Substitutions in a minibinder designed against scallop C-type lectin 5

The target was C-type lectin 5 from Pectinidae.

Target sequence: MFNLYGVLLPVLLLVINLRGVQSQNVTCQQDWTAYGGHCYWSVPGLKKSWNDAQSDCQSRDSNLVKIETAEENSWLETIATLSDHQWIGATDRDKEGEWRWISDNSLVSFTAWGSGEPNNVDDNEHCGHVYVGARWNDLVCSMLFGFICEKEG

Starting binder sequence: NSAEERRRFRELFVLGQDYLFAEQRRLEAAPDAGSPESQERQERIVAAIRELKQVYQEYFRSQ

Here is the predicted structure of the unmutated complex.
């Protein structure tokens, strides 16, 4: 038998180190980016209505992004071109002026609305999108924008 | 045709909105952003953004 302290311990430490290097707390599939325990995906150049964007995310076992913190909001610039405008999961479709996340129907608490937003132009359902400076705007959900999907890691 | 007209209208709306958003960011970042004069301009930009959205929505309702 080999000397356990001279051989097995170095091999065990190497295996632990390789697993630590190769493994993260969150594993994301190809082309998805890990952040904060979640996986994110943005579609370059593909534009859809908010409803079609949410359906696309759902076909990928995900939802339009839920943004819970300023740090997460700012981080989205690293995975998406905000100058193209990107749909997010916020909407007031069920009750005008009451914004909720499509992923879990929770009330929106953190916000990054541009000044004067949401301006809630009457008689239409509105959806949120993120743009330059990681600011949010409300607009009719039929507009064609890019979008950001999010799912659990 | 009407599909091309709608496409052009959406493009013009996005360009106009982006111009107003850029002006809004410029005014907010300026050293005099808190001055009464700058605040009046900022309020007019907010109103212009709302008016642009109203025009856009009315156009597409009339389709």
């Amino acid at each position: 038998m080999f000397n356990l302290y001279g051989v097995l311990l170095p091999v065990l430490l190497l295996v632990i180190n390789l697993r630590g290097v190769q493994s993260q707390n969150v594993t994301c599939q190809q082309d998805w980016t890990a952040y904060g325990g979640h996986c994110y995906w943005s579609v370059p150049g593909l534009k859809k209505s908010w409803n079609d964007a949410q359906s696309d995310c759902q076909s990928r076992d995900s939802n339009l992004v839920k943004i819970e913190t300023a740090e997460e909001n700012s981080w989205l610039e690293t995975i998406a071109t905000l100058s193209d405008h990107q749909w997010i999961g916020a909407t007031d479709r069920d009750k005008e002026g009451e914004w909720r996340w499509i992923s879990d129907n929770s009330l929106v608490s953190f916000t990054a609305w541009g000044s004067g937003e949401p301006n809630n132009v009457d008689d239409n359902e509105h959806c949120g999108h993120v743009y330059v400076g990681a600011r949010w705007n409300d607009l009719v959900c039929s507009m064609l924008f890019g979008f950001i999907c999010e799912k659990e890691g | 045709n009407s599909a091309e007209e709608r496409r052009r209208f959406r493009e013009l709306f996005v360009l106009g909105q982006d111009y107003l958003f850029a002006e809004q960011r410029r005014l907010e970042a300026a050293p005099d952003a808190g001055s009464p004069e700058s605040q009046e301009r900022q309020e007019r930009i907010v109103a212009a953004i709302r008016e642009l959205k109203q025009v856009y929505q009315e156009y597409f309702r009339s389709q």

All structures and binding outcomes were computed, and none was measured experimentally.

The first trial introduced F13I and D18V into helix 1 of the starting binder, the initial parent. F13 had rested against target L139 and M143, and D18 had touched and hydrogen-bonded to target H85. The variant showed far poorer predicted binding and could not be placed reliably on the target. Valine cannot keep the hydrogen bond, and isoleucine offers less nonpolar surface than phenylalanine, so either could have been responsible.

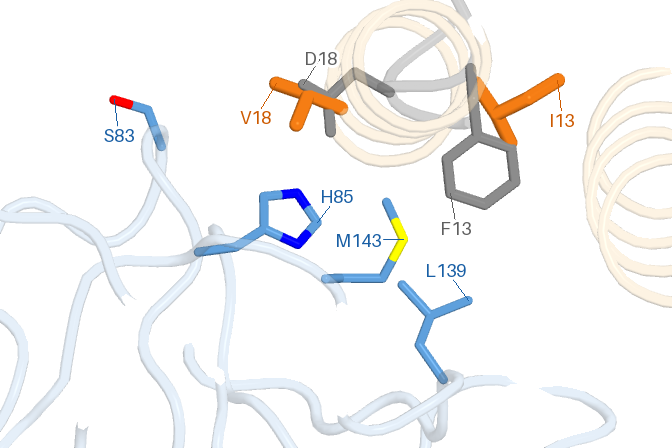
F13I and D18V near target S83, H85, L139 and M143, with old side chains gray, new ones orange and target residues blue. Each close-up shows one of several predicted models, with close polar atoms joined by dashes; the text follows the consensus of the predictions, so the two can differ.

Trial 2 combined D18G with R50Y in helix 2, where the arginine had hydrogen-bonded to the backbone of target N119. Predicted binding registered a large loss relative to the parent, with no dependable docking arrangement. Glycine removes the side chain that met target H85 and tends to destabilize helices, while tyrosine may not reproduce arginine's flexible reach.

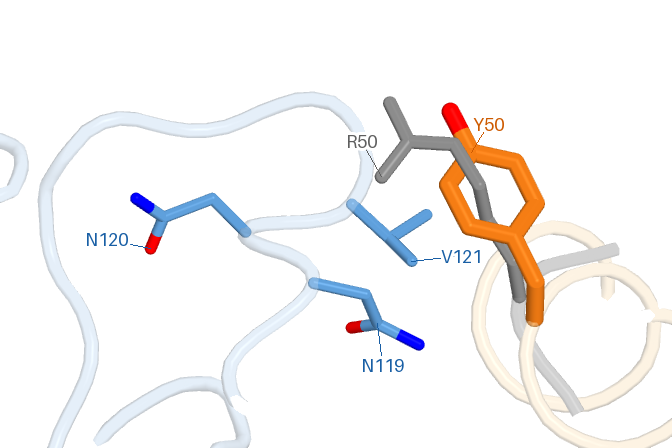
R50Y beside target N119, N120 and V121.

Trial 3 made E51D and F60L in helix 2, where neither original residue had consistently contacted the target. Against the parent, the variant won on predicted affinity and became the new parent. D51 remained uninvolved, while L60 grazed target V140 and S142. Binder V46 gained contact with target S115 and R50 with V121, whereas V14 lost target M143, and Y56 and Q57 lost V140. The smaller leucine may have let the helix settle differently, but the contacts did not clearly explain the gain.

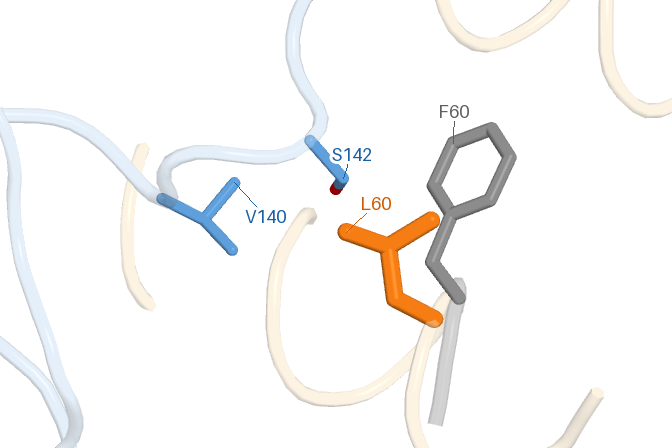
F60L beside target V140 and S142.

Trial 4 introduced R25Y and E28D in helix 1. R25 had lain against target V132 and R135, and E28 had formed a hydrogen bond with target S115 and a salt bridge with R135. With these substitutions, the modelled interaction was severely undermined and the binder's position became uncertain. Aspartate keeps the charge but may be too short to reach both partners, and the tyrosine ring may also have fitted poorly.

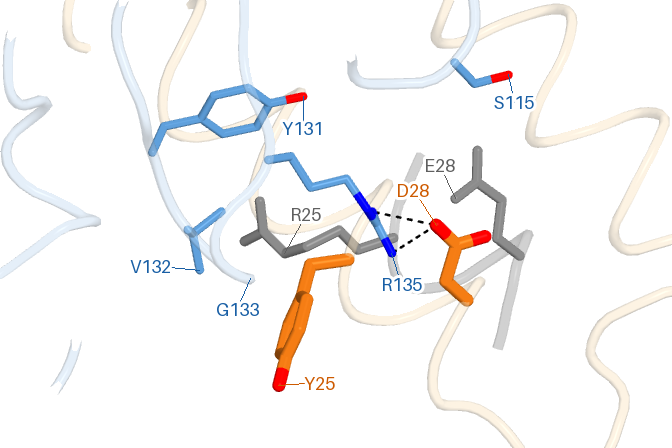
R25Y and E28D near target S115, Y131, V132, G133 and R135.

Trial 5 paired Q17N in helix 1 with I49S in helix 2. Q17 had hydrogen-bonded to target N137, and I49 had only brushed target E117 and N119. The variant showed much poorer predicted binding, and no trustworthy complex emerged. Both replacements are smaller, polar and less favorable in helices, which may have loosened the binder or its fit.

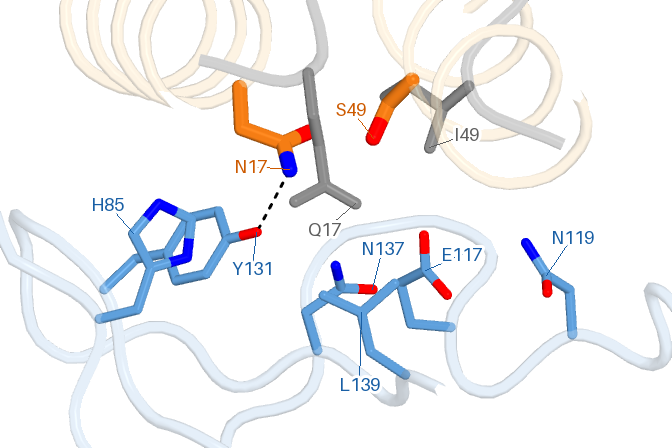
Q17N and I49S near target H85, E117, N119, Y131, N137 and L139.

Trial 6 made R10K and F13H in helix 1. Both original residues had contacted target M143, and F13 had also covered L139. The computed result was a large loss of binding relative to the parent, without a well-defined pose. Histidine is smaller and more polar than phenylalanine and probably suited this hydrophobic patch less well, although the lysine's effect was not separated.

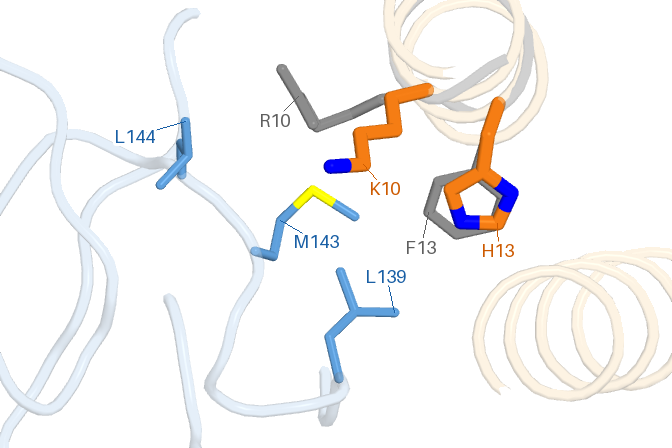
R10K and F13H superimposed on the parent's pose, near target L139, M143 and L144.

Trial 7 combined F13Y with K53H in helix 2. Besides the nonpolar contacts of F13, this involved the salt bridges of K53 to target E117 and D138, its hydrogen bonds to N119, N137 and the D138 backbone, and its packing against N119, V121 and L139. The variant lost heavily to the parent on predicted affinity and had no reliable placement. Histidine is shorter than lysine and mostly neutral, so it probably could not sustain this network. The tyrosine hydroxyl may have added a cost.

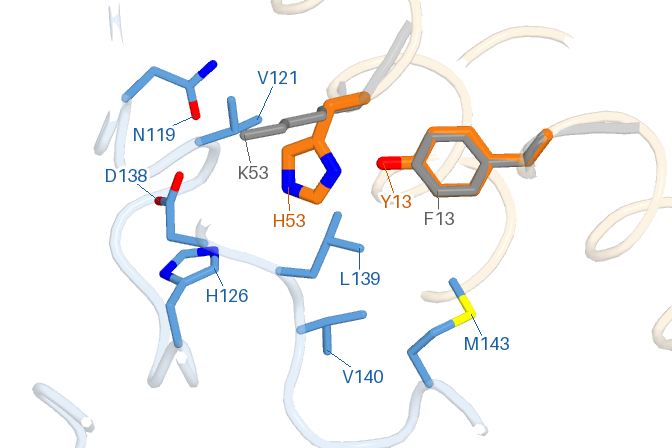
K53H and F13Y superimposed on the parent's pose, near target N119, V121, H126, D138, L139, V140 and M143.

Trial 8 introduced Q17L, replacing the hydrogen-bond partner of target N137, and R41A, at a helix 2 position without lasting target contact. Once these were made, the predicted interaction was strengthened, and the variant became the parent. L17 nestled against target L139, while A41 stayed out of contact. Binder R10 gained target L144, K53 added a salt bridge to target E125, and Q57 lost its packing on target V121. Extending the hydrophobic patch beside F13 plausibly outweighed the lost hydrogen bond, although L17 was not tested alone.

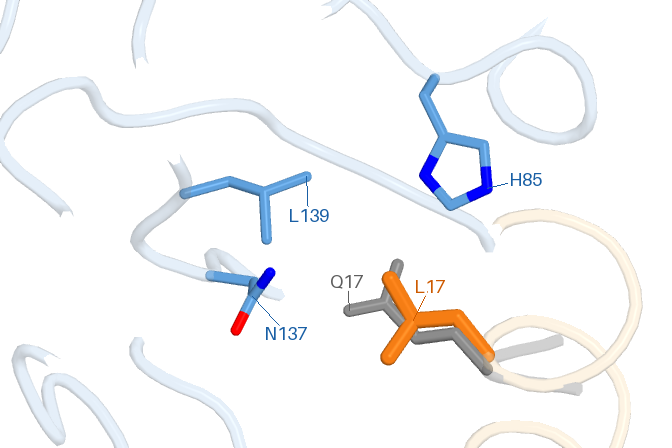
Q17L beside target H85, N137 and L139.

Trial 9 made F21I in helix 1 and R61K in helix 2. F21 had sat against target H85, Y131 and N137, and R61 formed a salt bridge with target D122. The variant showed poorer predicted binding. K61 kept the salt bridge, but I21 reached only Y131. Binder R25 lost its packing on target R135 and K53 lost E125, while V46 and Q57 regained target G116 and V121, respectively. The missing aromatic surface was the likelier cause, since isoleucine covered less of the site.

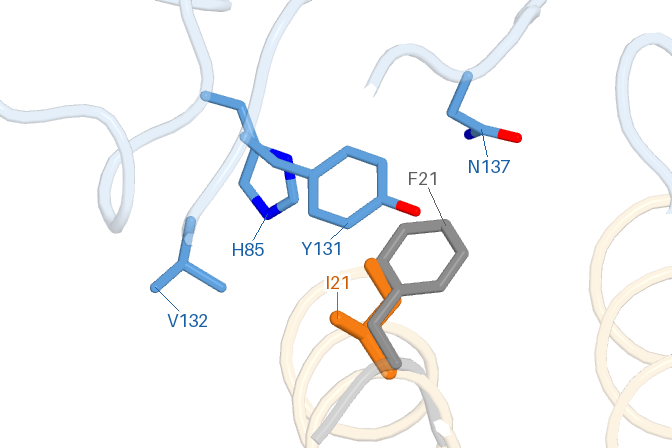
F21I beside target H85, Y131, V132 and N137.

Trial 10 combined L17F, at the contact with target L139, and E28L, at the link to target S115 and R135. The outcome for predicted binding was a large loss against the parent, with the binding mode unresolved. Leucine at 28 can form neither the hydrogen bond nor the salt bridge, and phenylalanine at 17 may have crowded the interface.

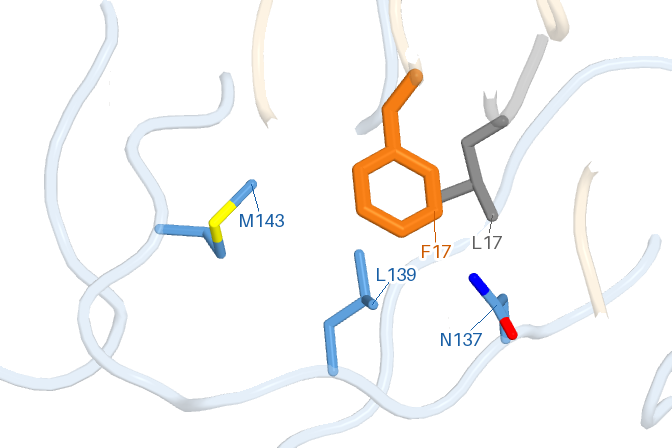
L17F beside target N137, L139 and M143.

Trial 11 introduced Q24A in helix 1, where glutamine had hydrogen-bonded to the backbone of target S115, and R61E, at the salt bridge with target D122. The variant fell far behind the parent on predicted affinity. A24 made no persistent contact, and E61 only skimmed D122. Binder K53 lost target E125 and L60 lost V140, though V46 regained G116. Placing an acid beside D122 probably turned attraction into repulsion, on top of the lost hydrogen bond.

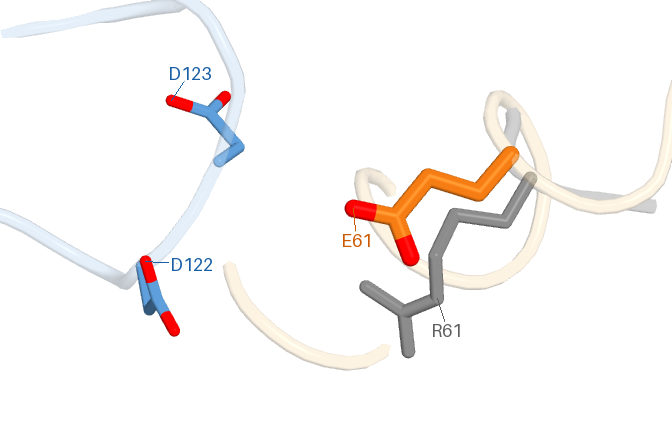
R61E beside target D122 and D123.

Trial 12 made D18T and E28Q, replacing the acids that had engaged target H85 and target S115 and R135, respectively. The modelled interaction was greatly weakened, and the complex could not be predicted with confidence. Both replacements can hydrogen-bond, which suggested that polarity alone was insufficient at one or both sites. Glutamine matches glutamate's length but cannot form its salt bridge.

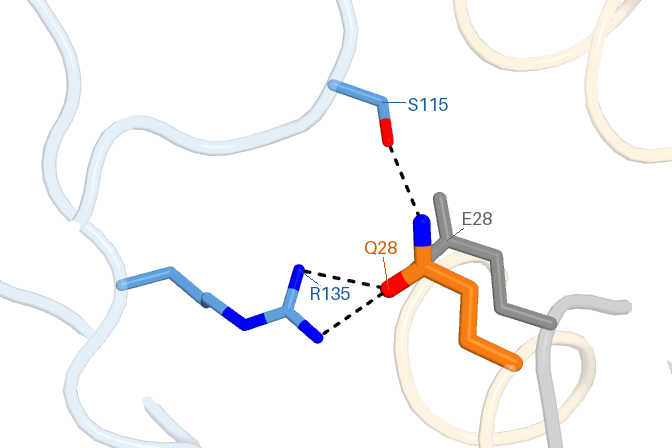
E28Q beside target S115 and R135.

Trial 13 paired F21Y, at the ring contacting target H85, Y131 and N137, with E28D, at the partner of target S115 and R135. The variant showed far poorer predicted binding and no convincing pose. The shorter acid was again suspect, but it had never been tested alone, and the added hydroxyl at 21 may also have been hard to accommodate.

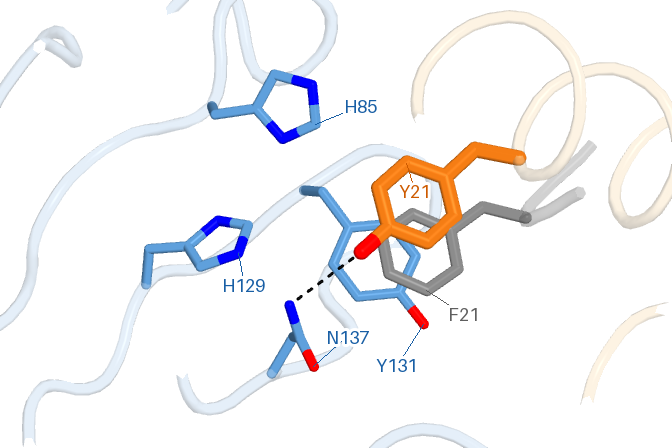
F21Y beside target H85, H129, Y131 and N137.

Trial 14 introduced Q24Y and E28Y. Both original residues had hydrogen-bonded to target S115, and E28 had also paired with R135. Computed binding dropped sharply relative to the parent, leaving the binder's orientation undetermined. Bulky, uncharged rings on successive helical turns probably could not reproduce those polar contacts.

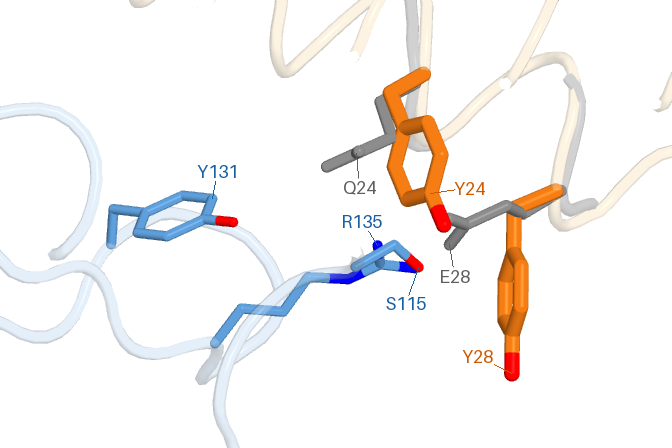
Q24Y and E28Y superimposed on the parent's pose, near target S115, Y131 and R135.

Trial 15 made L52A and Q57N in helix 2. L52 had no regular target contact, while Q57 in this parent touched target D122 and N124 and hydrogen-bonded to N124 and the V121 backbone. The variant beat the parent on predicted affinity and was carried forward. A52 remained out of contact, and N57 hydrogen-bonded to target D122 instead. Binder V46 regained target G116, and K53 lost E125, so that salt bridge appeared dispensable. The shorter amide may have fitted this loop better, but the contacts alone did not account for the gain.

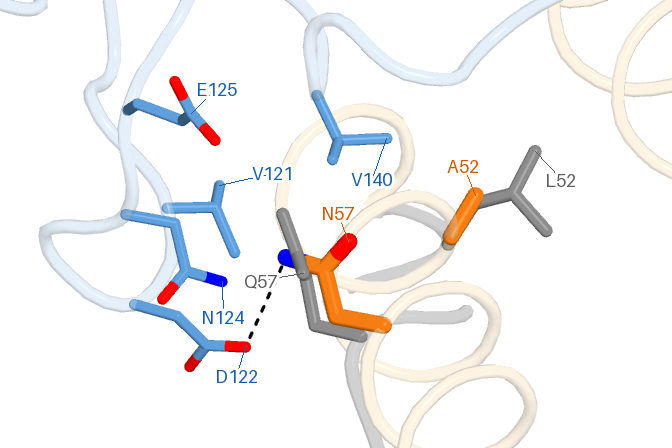
Q57N and L52A near target V121, D122, N124, E125 and V140.

Trial 16 combined K53V, at the center of the network around target E117 and D138, with N57K, at the hydrogen bond to target D122. With these in place, the predicted interaction was badly undermined and no reliable complex was obtained. Valine lacks lysine's charge and reach, and a lysine one turn away apparently did not compensate.

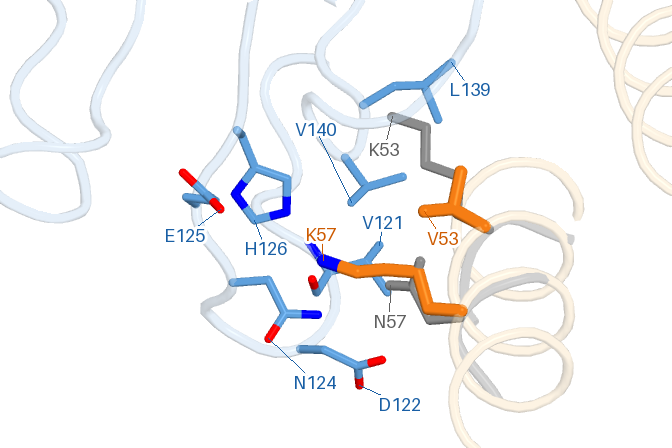
N57K and K53V superimposed on the parent's pose, near target V121, D122, N124, E125, H126, L139 and V140.

The best design was that of trial 15, carrying Q17L, R41A, E51D, L52A, Q57N and F60L. It had a confidently modelled interface and was predicted to bind far better than the starting binder.

Final binder sequence: NSAEERRRFRELFVLGLDYLFAEQRRLEAAPDAGSPESQEAQERIVAAIRDAKQVYNEYLRSQ

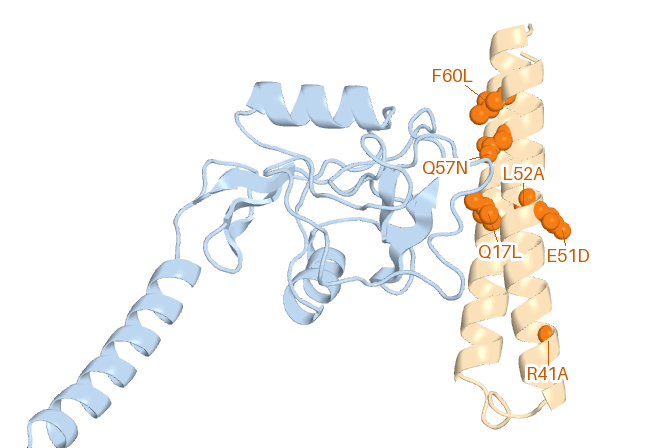
The final complex, with the target pale blue, the binder pale orange and side chains that differ from the start as orange spheres.

Because substitutions came in pairs, the preferences at individual positions remained inferences. The predictions favored a long, positively charged K53 between target E117 and D138, and a full-length acid, E28, against target S115 and R135, with Q24 bonding to the S115 backbone. They favored hydrophobic cover of target L139 and M143 by F13 and L17, flanked by R10 and Y56, and an unmodified phenyl ring at 21 against target H85, Y131 and N137. The preferred design also kept D18 at target H85 and R25 along target V132 and R135. In helix 2, it offered a short amide at 57 and a positive charge at 61 to target D122, and a leucine at 60 to target V140. The predictions argued against variants that shortened or neutralized residues 28 or 53, replaced F13, D18, F21 or Q24, or placed an acid opposite target D122.